Mutating an antibody Fv against a Micrococcales protein

A loop tryptophan, with a broad ring for packing and the capacity to hydrogen-bond, was the most distinctive residue of the site. The target was a pyridoxamine 5'-phosphate oxidase N-terminal domain-containing protein from Micrococcales. All structures and binding effects here were computed, and only experiments could confirm them.

Target sequence: MTAQPEIPAEYADLLEIPVASLSTVGPSGYPQVSAVWFLAEDGRIKTSIHESRQKFKNAVRTGKATWLFVDPANPYRTLEIRGDVSVEEDFPALDFMRRQFAKYGTSPEEFQGEKDEGRKVLVVTPVRVRTWG

Starting Fv: VH: QVQLQESGPGLVKPSETLSLTCTVSGGSMYIKTALWTWIRQSPGKGLEWIGHIDLKGITDYNPSLKSRLTISIDTSKTQFSLKLSSVTAADTAIYYCVRALWPISVIIWGQGTMVTVSS VL: DIQMTQSPSSLSASVGDRVTITCQASQDVDDDLNWYQQKPGKAPKLLIYDAAILQTGVPSRFSGSGSGTDFTFTISSLQPEDIATYFCQHDYATPWAFGGGTKVEIK

Structure prediction before any mutation:
């Protein structure tokens, strides 16, 4: 097994920001990037997401994704995590969704969106970590 | 369960200021990335996004209304508000307050309140 | 600003019929397209978000499809309780925009 790179301790606070950019590659080969809720756990970056979303399909198909975290107070301070994708189940218990949503001050019970077997956890395990600032 | 309720005068005279308050109950306003939003519905224009405000007071307004529009938030009262100045009959509508969670598409609607602009 | 063109503006169908409503966005909105149902005197109720995801508690006879600029909403077997006005809405960018609505009636 290859050891994953460590996220530098001085950048761990960027894993607490509310929204980060997730980049995936679509079927046409163009990168797609969007703002996403997330939770960092166990050295991995995770997000609760419905399997019908294009970013989920892109990430699963390619097995690769990149996260970019930009300090809201300092745009020159950034953390990039390039990694391998895996998928975890979360329905029906929604244990991960509950942990992620707690970061935002809410819960699955308050979420009006779909909570069915299509509710997955997209997991990115770091392969490369890059910092600025 | 989070609930939103609009309140304010149902009748406003032309050229005056329309003022509405949305009271948030059954949950916290301190939800990160929440956008506290106003939408209206009129026979002439249908459903129209008015604008929103976040917990830090950062606003985004529909360009068509921006010159007459102020949205404010008071987290200590669990409320956010709408003021629309210099109203005309075209501003007659049902006004909804709405909670959106950027960047998630699912939103919560208030009950709606009818505002009529008439002499 | 992005405009939504919804059609038809009204339709009549019999109970059990398949009903189809379309929306066209003036520019690409990815899958950031939602469908609402509104009954008289009520706030809009979200049925479908992100083009195809059913809101909790919404019957499976409702469905949505499409991406980019062209979107379709379908009721597979119209029921009496489905009499309402239906709206599409994008939240790809601000200002959000809504379609003009489709009033659905029973023959």
């Amino acid at each position: 097994m290859t050891a994953q790179p460590e996220i530098p301790a001085e950048y761990a606070d960027l894993l607490e920001i509310p929204v980060a950019s997730l980049s995936t590659v679509g079927p046409s080969g163009y990168p797609q990037v969007s703002a996403v809720w997330f939770l960092a756990e166990d050295g991995r970056i995770k997000t609760s997401i419905h399997e019908s979303r294009q970013k989920f399909k892109n990430a699963v198909r390619t097995g690769k994704a990149t996260w970019l975290f930009v300090d809201p107070a300092n745009p020159y301070r950034t953390l990039e995590i390039r990694g391998d994708v895996s998928v975890e189940e979360d329905f029906p218990a929604l244990d991960f969704m509950r942990r992620q949503f707690a970061k935002y001050g809410t819960s699955p019970e308050e979420f009006q969106g779909e909570k069915d077997e299509g509710r997955k956890v997209l997991v990115v395990t770091p392969v490369r970590v890059r910092t600025w600032g | 369960q989070v609930q939103l309720q609009e309140s304010g005068p149902g009748l406003v005279k032309p050229s005056e200021t329309l003022s509405l308050t949305c009271t948030v109950s059954g949950g916290s306003m301190y939800i990160k990335t929440a956008l506290w939003t106003w939408i209206r519905q009129s026979p002439g224009k249908g459903l129209e996004w008015i604008g929103h405000i976040d917990l830090k007071g950062i606003t985004d307004y529909n360009p068509s209304l921006k010159s007459r529009l102020t949205i404010s938030i008071d987290t200590s009262k669990t409320q956010f508000s709408l003021k629309l100045s210099s109203v005309t009959a075209a501003d007659t509508a049902i006004y909804y307050c709405v909670r959106a969670l950027w960047p998630i598409s699912v939103i919560i609607w208030g009950q709606g309140t009818m505002v009529t602009v008439s002499s | 600003d992005i405009q939504m063109t919804q059609s038809p503006s009204s339709l009549s169908a019999s109970v059990g019929d398949r009903v189809t409503i379309t929306c066209q966005a003036s520019q690409d909105v990815d899958d950031d397209l939602n469908w609402y149902q509104q009954k008289p005197g009520k706030a809009p109720k979200l049925l479908i978000y992100d083009a195809a995801i059913l809101q909790t508690g919404v019957p499976s006879r409702f469905s949505g499809s499409g991406s980019g600029t062209d979107f379709t909403f379908t009721i597979s077997s119209l029921q009496p309780e489905d009499i309402a006005t239906y709206f599409c809405q994008h939240d790809y960018a601000t200002p959000w925009a809504f379609g003009g609505g489709t009033k659905v009636e029973i023959k």

Numbering ran sequentially along each chain, without an antibody scheme. At the start, the heavy-chain loops packed against target W37 and nearby P18, V19, A35, Y104 and F111. Light-chain D31, D32 and D50 formed salt bridges with target R53, while the second light-chain loop met target Q112 to E114.

1. Heavy-chain V106I with light-chain A52S underperformed the starting design in silico. Isoleucine packed against target F111 as valine had, and light-chain position 52 made no steady contact in either form. Hydrogen bonds from light-chain Y49 and Q55 to the backbone of target E114 and Q112 disappeared, which may explain the setback.

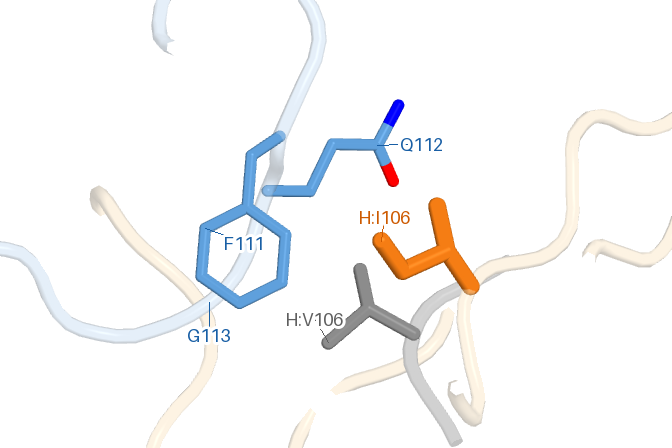
Heavy-chain V106I, with the old side chain in gray, the new one in orange, and target F111, Q112 and G113 in blue. Here and below, any dashes link polar atoms that lie close in one sampled model; the text goes by what most predictions agree on, which may be fewer bonds.

2. Heavy-chain L101F and V106A were predicted to weaken binding greatly. The original leucine had rested on target W37 and the valine on target F111, but this candidate could not be placed reliably. Crowding at one ring or lost packing at the other was plausible.

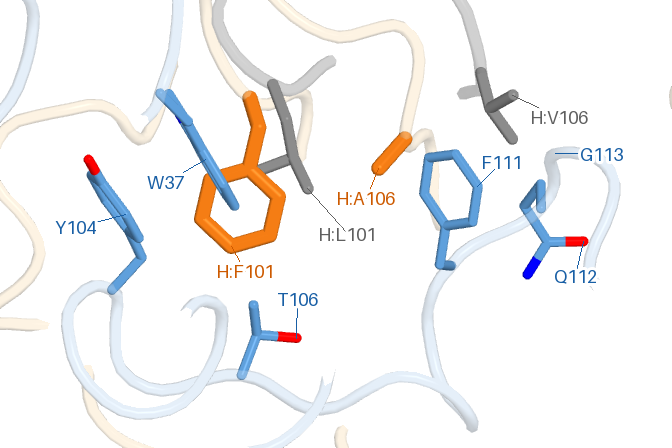
Heavy-chain L101F and V106A with target W37, Y104, T106 and F111.

3. For light-chain D31Y and D32F, the predicted effect was strongly negative. Both aspartates had paired with target R53, and no trustworthy binding geometry emerged without them. Neutral aromatic rings were probably poor substitutes for carboxylates beside a positively charged arginine.

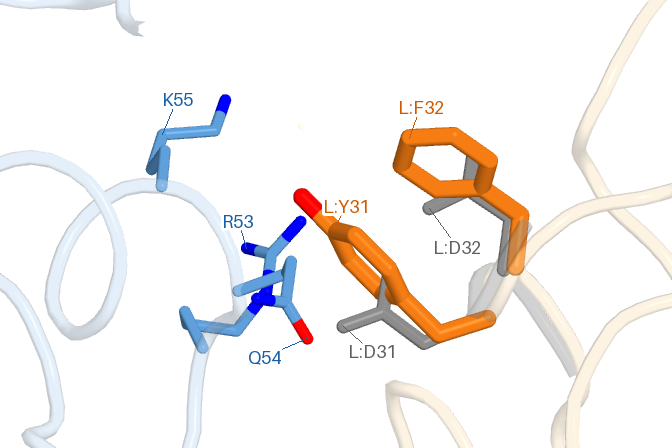
Light-chain D31Y and D32F, laid onto the earlier pose, with target R53, Q54 and K55.

4. Heavy-chain T33G with light-chain D31E underperformed by a wide margin in silico. The threonine had touched target P18 and Y104 and hydrogen-bonded to W37, while the aspartate had bridged to target R53. Glycine removed a side chain, whereas glutamate kept the charge. That made glycine the likelier cause, although the modelled complex was too uncertain to show it.

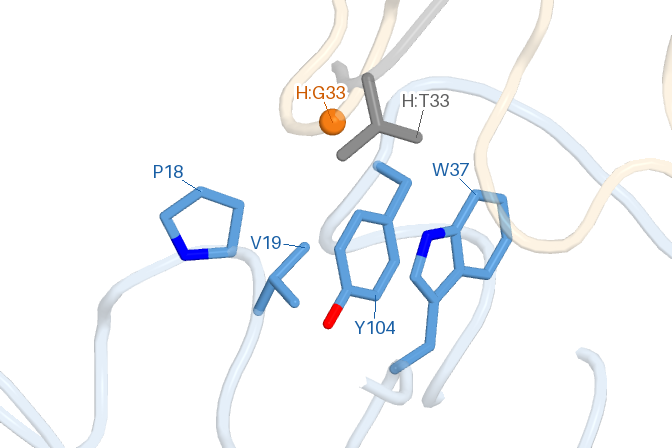
Heavy-chain T33G with target P18, V19, W37 and Y104.

5. The candidate carrying heavy-chain P103M and light-chain D50S was predicted to bind far more weakly. The proline had sat against target A35 and W37, and the aspartate had paired with target R53. The new contacts could not be established, so either the lost charge or the long, flexible methionine could have been responsible.

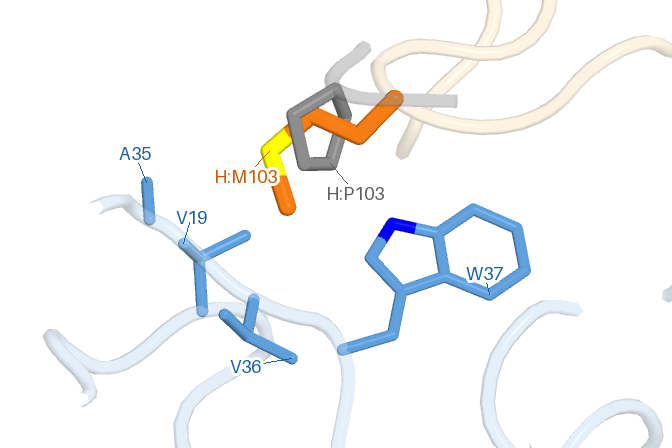
Heavy-chain P103M with target V19, A35, V36 and W37.

6. Heavy-chain K32E and W102I had a large negative predicted effect. The lysine had hydrogen-bonded to the backbone of target K103, and the tryptophan had covered target V19 and A35. No dependable structure resulted, but glutamate's inability to donate that bond and isoleucine's lack of a flat ring were both possible reasons.

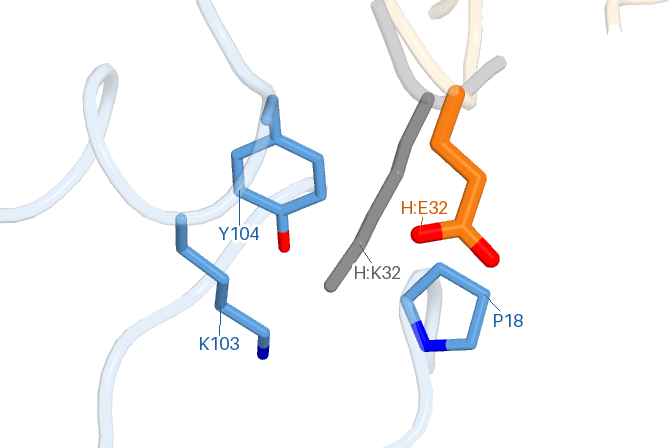
Heavy-chain K32E with target P18, K103 and Y104.

7. Heavy-chain T33L with light-chain L54K left predicted binding about the same. The new leucine gave up the hydrogen bond to target W37 but packed against target P18, V19, W37 and Y104. The lysine formed a backbone hydrogen bond with target E114, while light-chain Y49 lost its bond there. Gains and losses apparently cancelled, and the starting design remained the running best.

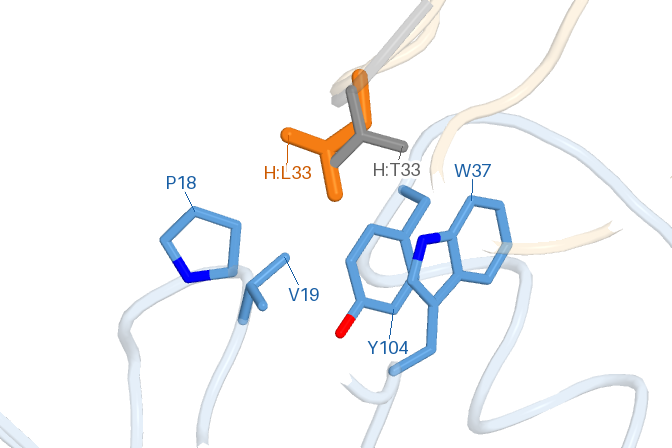
Heavy-chain T33L with target P18, V19, W37 and Y104.

8. Heavy-chain T33M and W102F together outperformed the running best in silico. Methionine traded threonine's hydrogen bond to target W37 for packing, while still touching P18 and Y104. Phenylalanine preserved the contacts with target V19 and A35 and the backbone bond to W37. Light-chain D31 gained a hydrogen bond to the backbone of target Q54, though some contacts along target F111 to G113 were lost. A better nonpolar fit was a reasonable inference, but neither mutation could be credited alone. Both were carried forward.

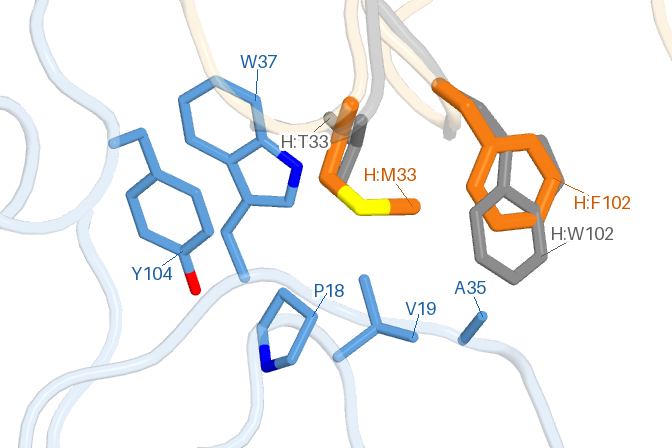
Heavy-chain T33M and W102F with target P18, V19, A35, W37 and Y104.

9. With heavy-chain I104Y and light-chain L54N, the predicted effect on the new running best was neutral. Tyrosine lay against target W37 and F111 as isoleucine had, and asparagine, like leucine, only grazed target E114. Heavy-chain V106 regained target F111, but light-chain D31 lost its bond to target Q54. The larger ring brought no evident benefit, and neither mutation was kept.

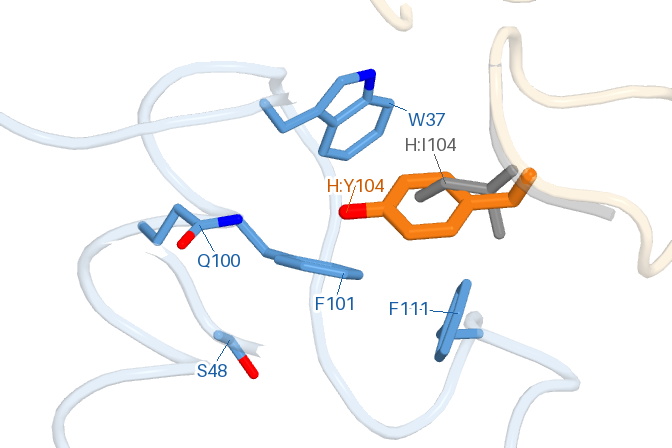
Heavy-chain I104Y with target W37, S48, Q100, F101 and F111.

10. Heavy-chain P103T plus light-chain D30S roughly matched the running best in silico. Threonine retained proline's packing against target A35 and W37 and added a hydrogen bond to W37, while the serine stayed at the fringe of the interface. A compact side chain seemed sufficient in place of proline, but the pair was not adopted.

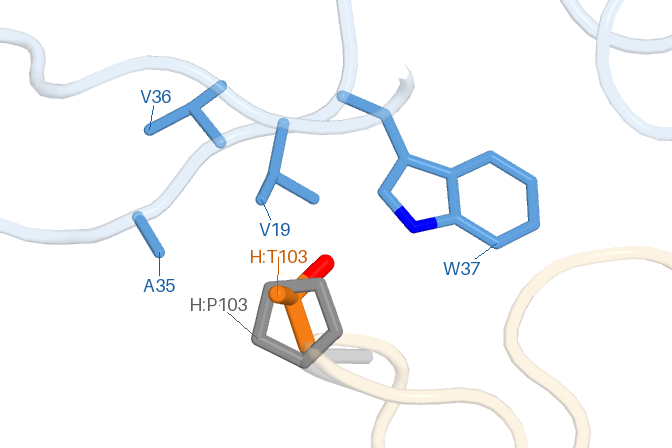
Heavy-chain P103T with target V19, A35, V36 and W37.

11. Heavy-chain R99K and light-chain L54V were predicted to weaken binding sharply. Lysine formed a salt bridge with target E110, which arginine had only brushed, and valine remained marginal at target E114. Despite other gains near target Q112, heavy-chain P103 lost target A35, and heavy-chain V106 lost target Q112 and G113. The salt bridge may have come at the expense of packing, though the contacts did not explain so large a drop.

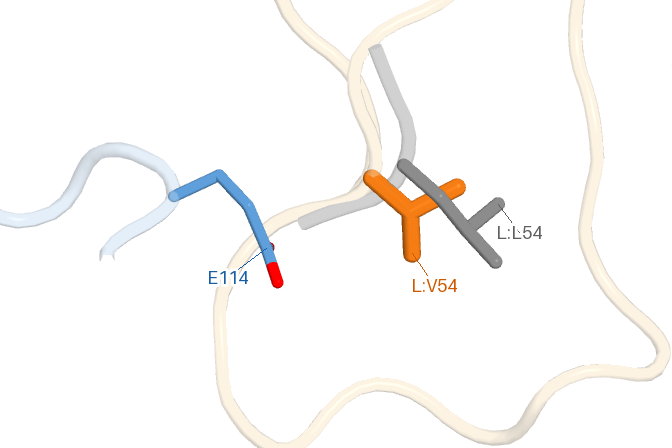
Light-chain L54V with target E114.

12. Light-chain D50E alone made no appreciable difference to predicted binding. Glutamate kept both the packing and the salt bridge with target R53, although light-chain I53 lost touch with that arginine. Charge appeared to matter more than length here, and the aspartate stayed.

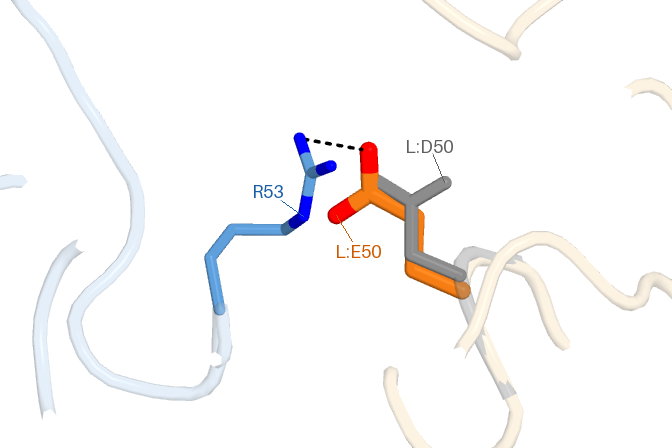
Light-chain D50E with target R53.

13. The candidate with heavy-chain K32W and R99Y was predicted to bind more weakly. Tryptophan spread over target I17, P18, K103 and Y104 and kept the backbone bond with Y104, but lysine's hydrogen bond to the backbone of target K103 was gone. Tyrosine lost arginine's faint contact with target E110. Broader packing may not have repaid the missing bond, though either mutation could have carried the cost.

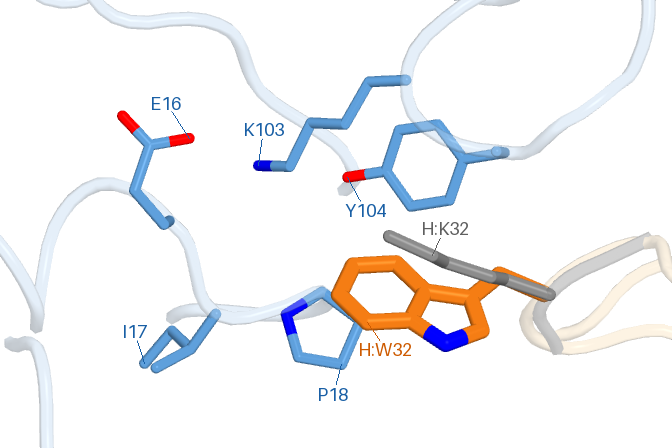
Heavy-chain K32W with target E16, I17, P18, K103 and Y104.

14. Light-chain Q55L alone was predicted to strengthen binding. Glutamine had hydrogen-bonded to the backbone of target Q112, whereas leucine only skimmed target Q112 and G113, and light-chain I53 lost contact with target S52. These contacts did not explain the gain, though a nonpolar side chain may have been easier to shield from water. The mutation joined the running best.

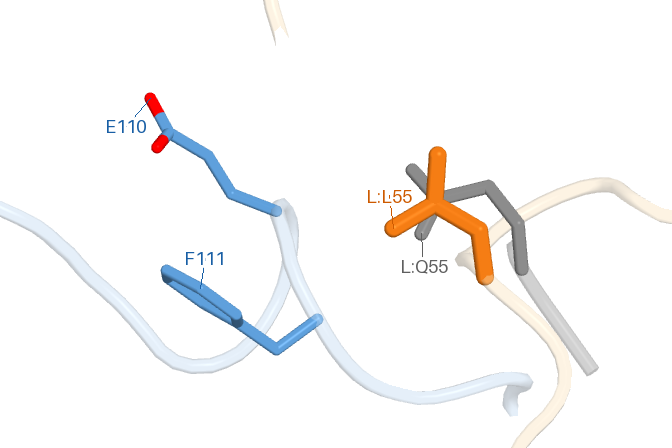
Light-chain Q55L, with the old binder laid onto the new pose, beside target E110 and F111.

15. For heavy-chain I107M with light-chain I53L, the predicted effect was negative. Methionine just reached target Q112, where isoleucine had made no steady contact, and leucine kept target H50 while adding S52. Nothing in these added contacts accounted for the decline, and both mutations were dropped.

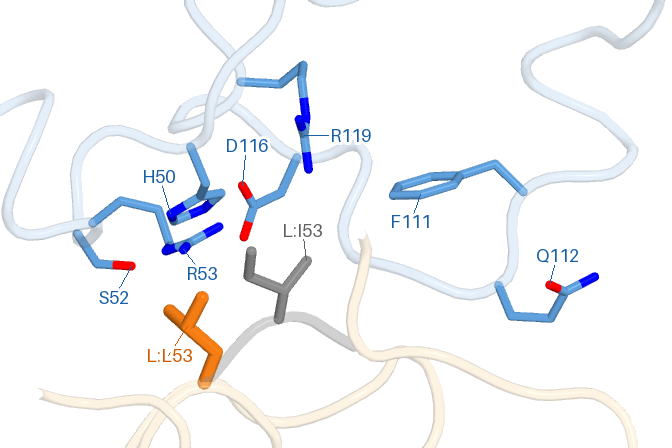
Light-chain I53L with nearby target residues, including H50, S52 and R53.

16. Heavy-chain I31V with light-chain Y49P was predicted to bind more tightly than the running best. Valine packed against target T106, whereas isoleucine had by then only grazed target Y104 and G105. Proline, in the framework, gave up tyrosine's hydrogen bond to target R119 and made no lasting contact. Nearby, light-chain L54 gained packing and a backbone bond with target K115, and the backbone of light-chain T56 bonded to target Q112, although heavy-chain I104 lost target F111. Removing the tyrosine may have let the light-chain loop settle against the target, but its contribution was not isolated. Both mutations were kept.

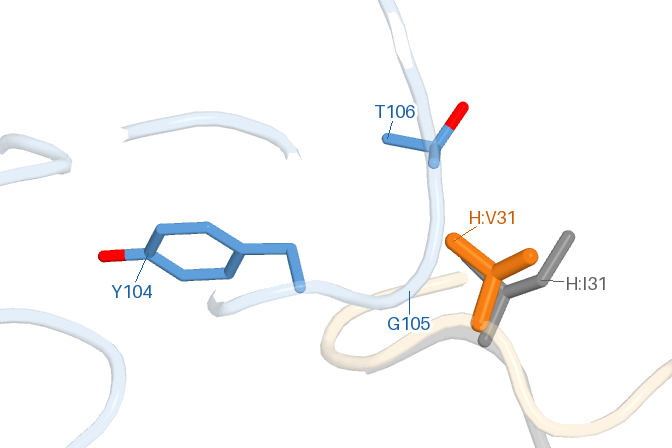
Heavy-chain I31V with target Y104, G105 and T106.

The overall best design combined heavy-chain I31V, T33M and W102F with light-chain Y49P and Q55L. It far outperformed the starting design in silico, and its interface was modelled with confidence.

Final Fv: VH: QVQLQESGPGLVKPSETLSLTCTVSGGSMYVKMALWTWIRQSPGKGLEWIGHIDLKGITDYNPSLKSRLTISIDTSKTQFSLKLSSVTAADTAIYYCVRALFPISVIIWGQGTMVTVSS VL: DIQMTQSPSSLSASVGDRVTITCQASQDVDDDLNWYQQKPGKAPKLLIPDAAILLTGVPSRFSGSGSGTDFTFTISSLQPEDIATYFCQHDYATPWAFGGGTKVEIK

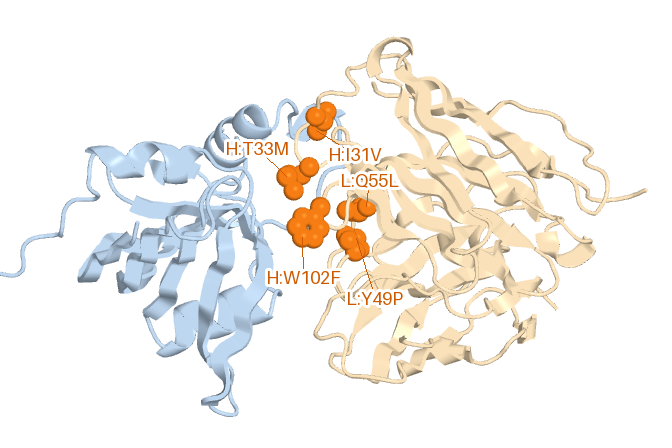
The whole final complex, with the target in pale blue, the binder in pale orange, and side chains that differ from the start as orange spheres.

Around target W37, the predictions favored a nonpolar cluster. Heavy-chain M33 covered target P18, V19 and Y104, aromatic heavy-chain F102 met target V19 and A35, and a compact proline or threonine suited heavy-chain position 103. Heavy-chain L101, I104 and V106 completed the packing around target W37 and F111. At the edge, heavy-chain V31 met target T106, and heavy-chain K32 supplied hydrogen bonds to the target backbone.

At target R53, the predictions favored acidic side chains at light-chain positions 31, 32 and 50, with either acid tolerated at 50. Along target Q112 to K115, they favored leucine at light-chain position 55, flanked by backbone hydrogen bonds from light-chain L54 and T56, with proline at light-chain position 49.

The changes to avoid all came in pairs, so individual blame remained uncertain. The predictions disfavored removing those light-chain acids, replacing heavy-chain K32 or R99, resizing heavy-chain L101 or V106, and introducing heavy-chain T33G, W102I or P103M. Extra contacts alone were no reliable sign of tighter predicted binding.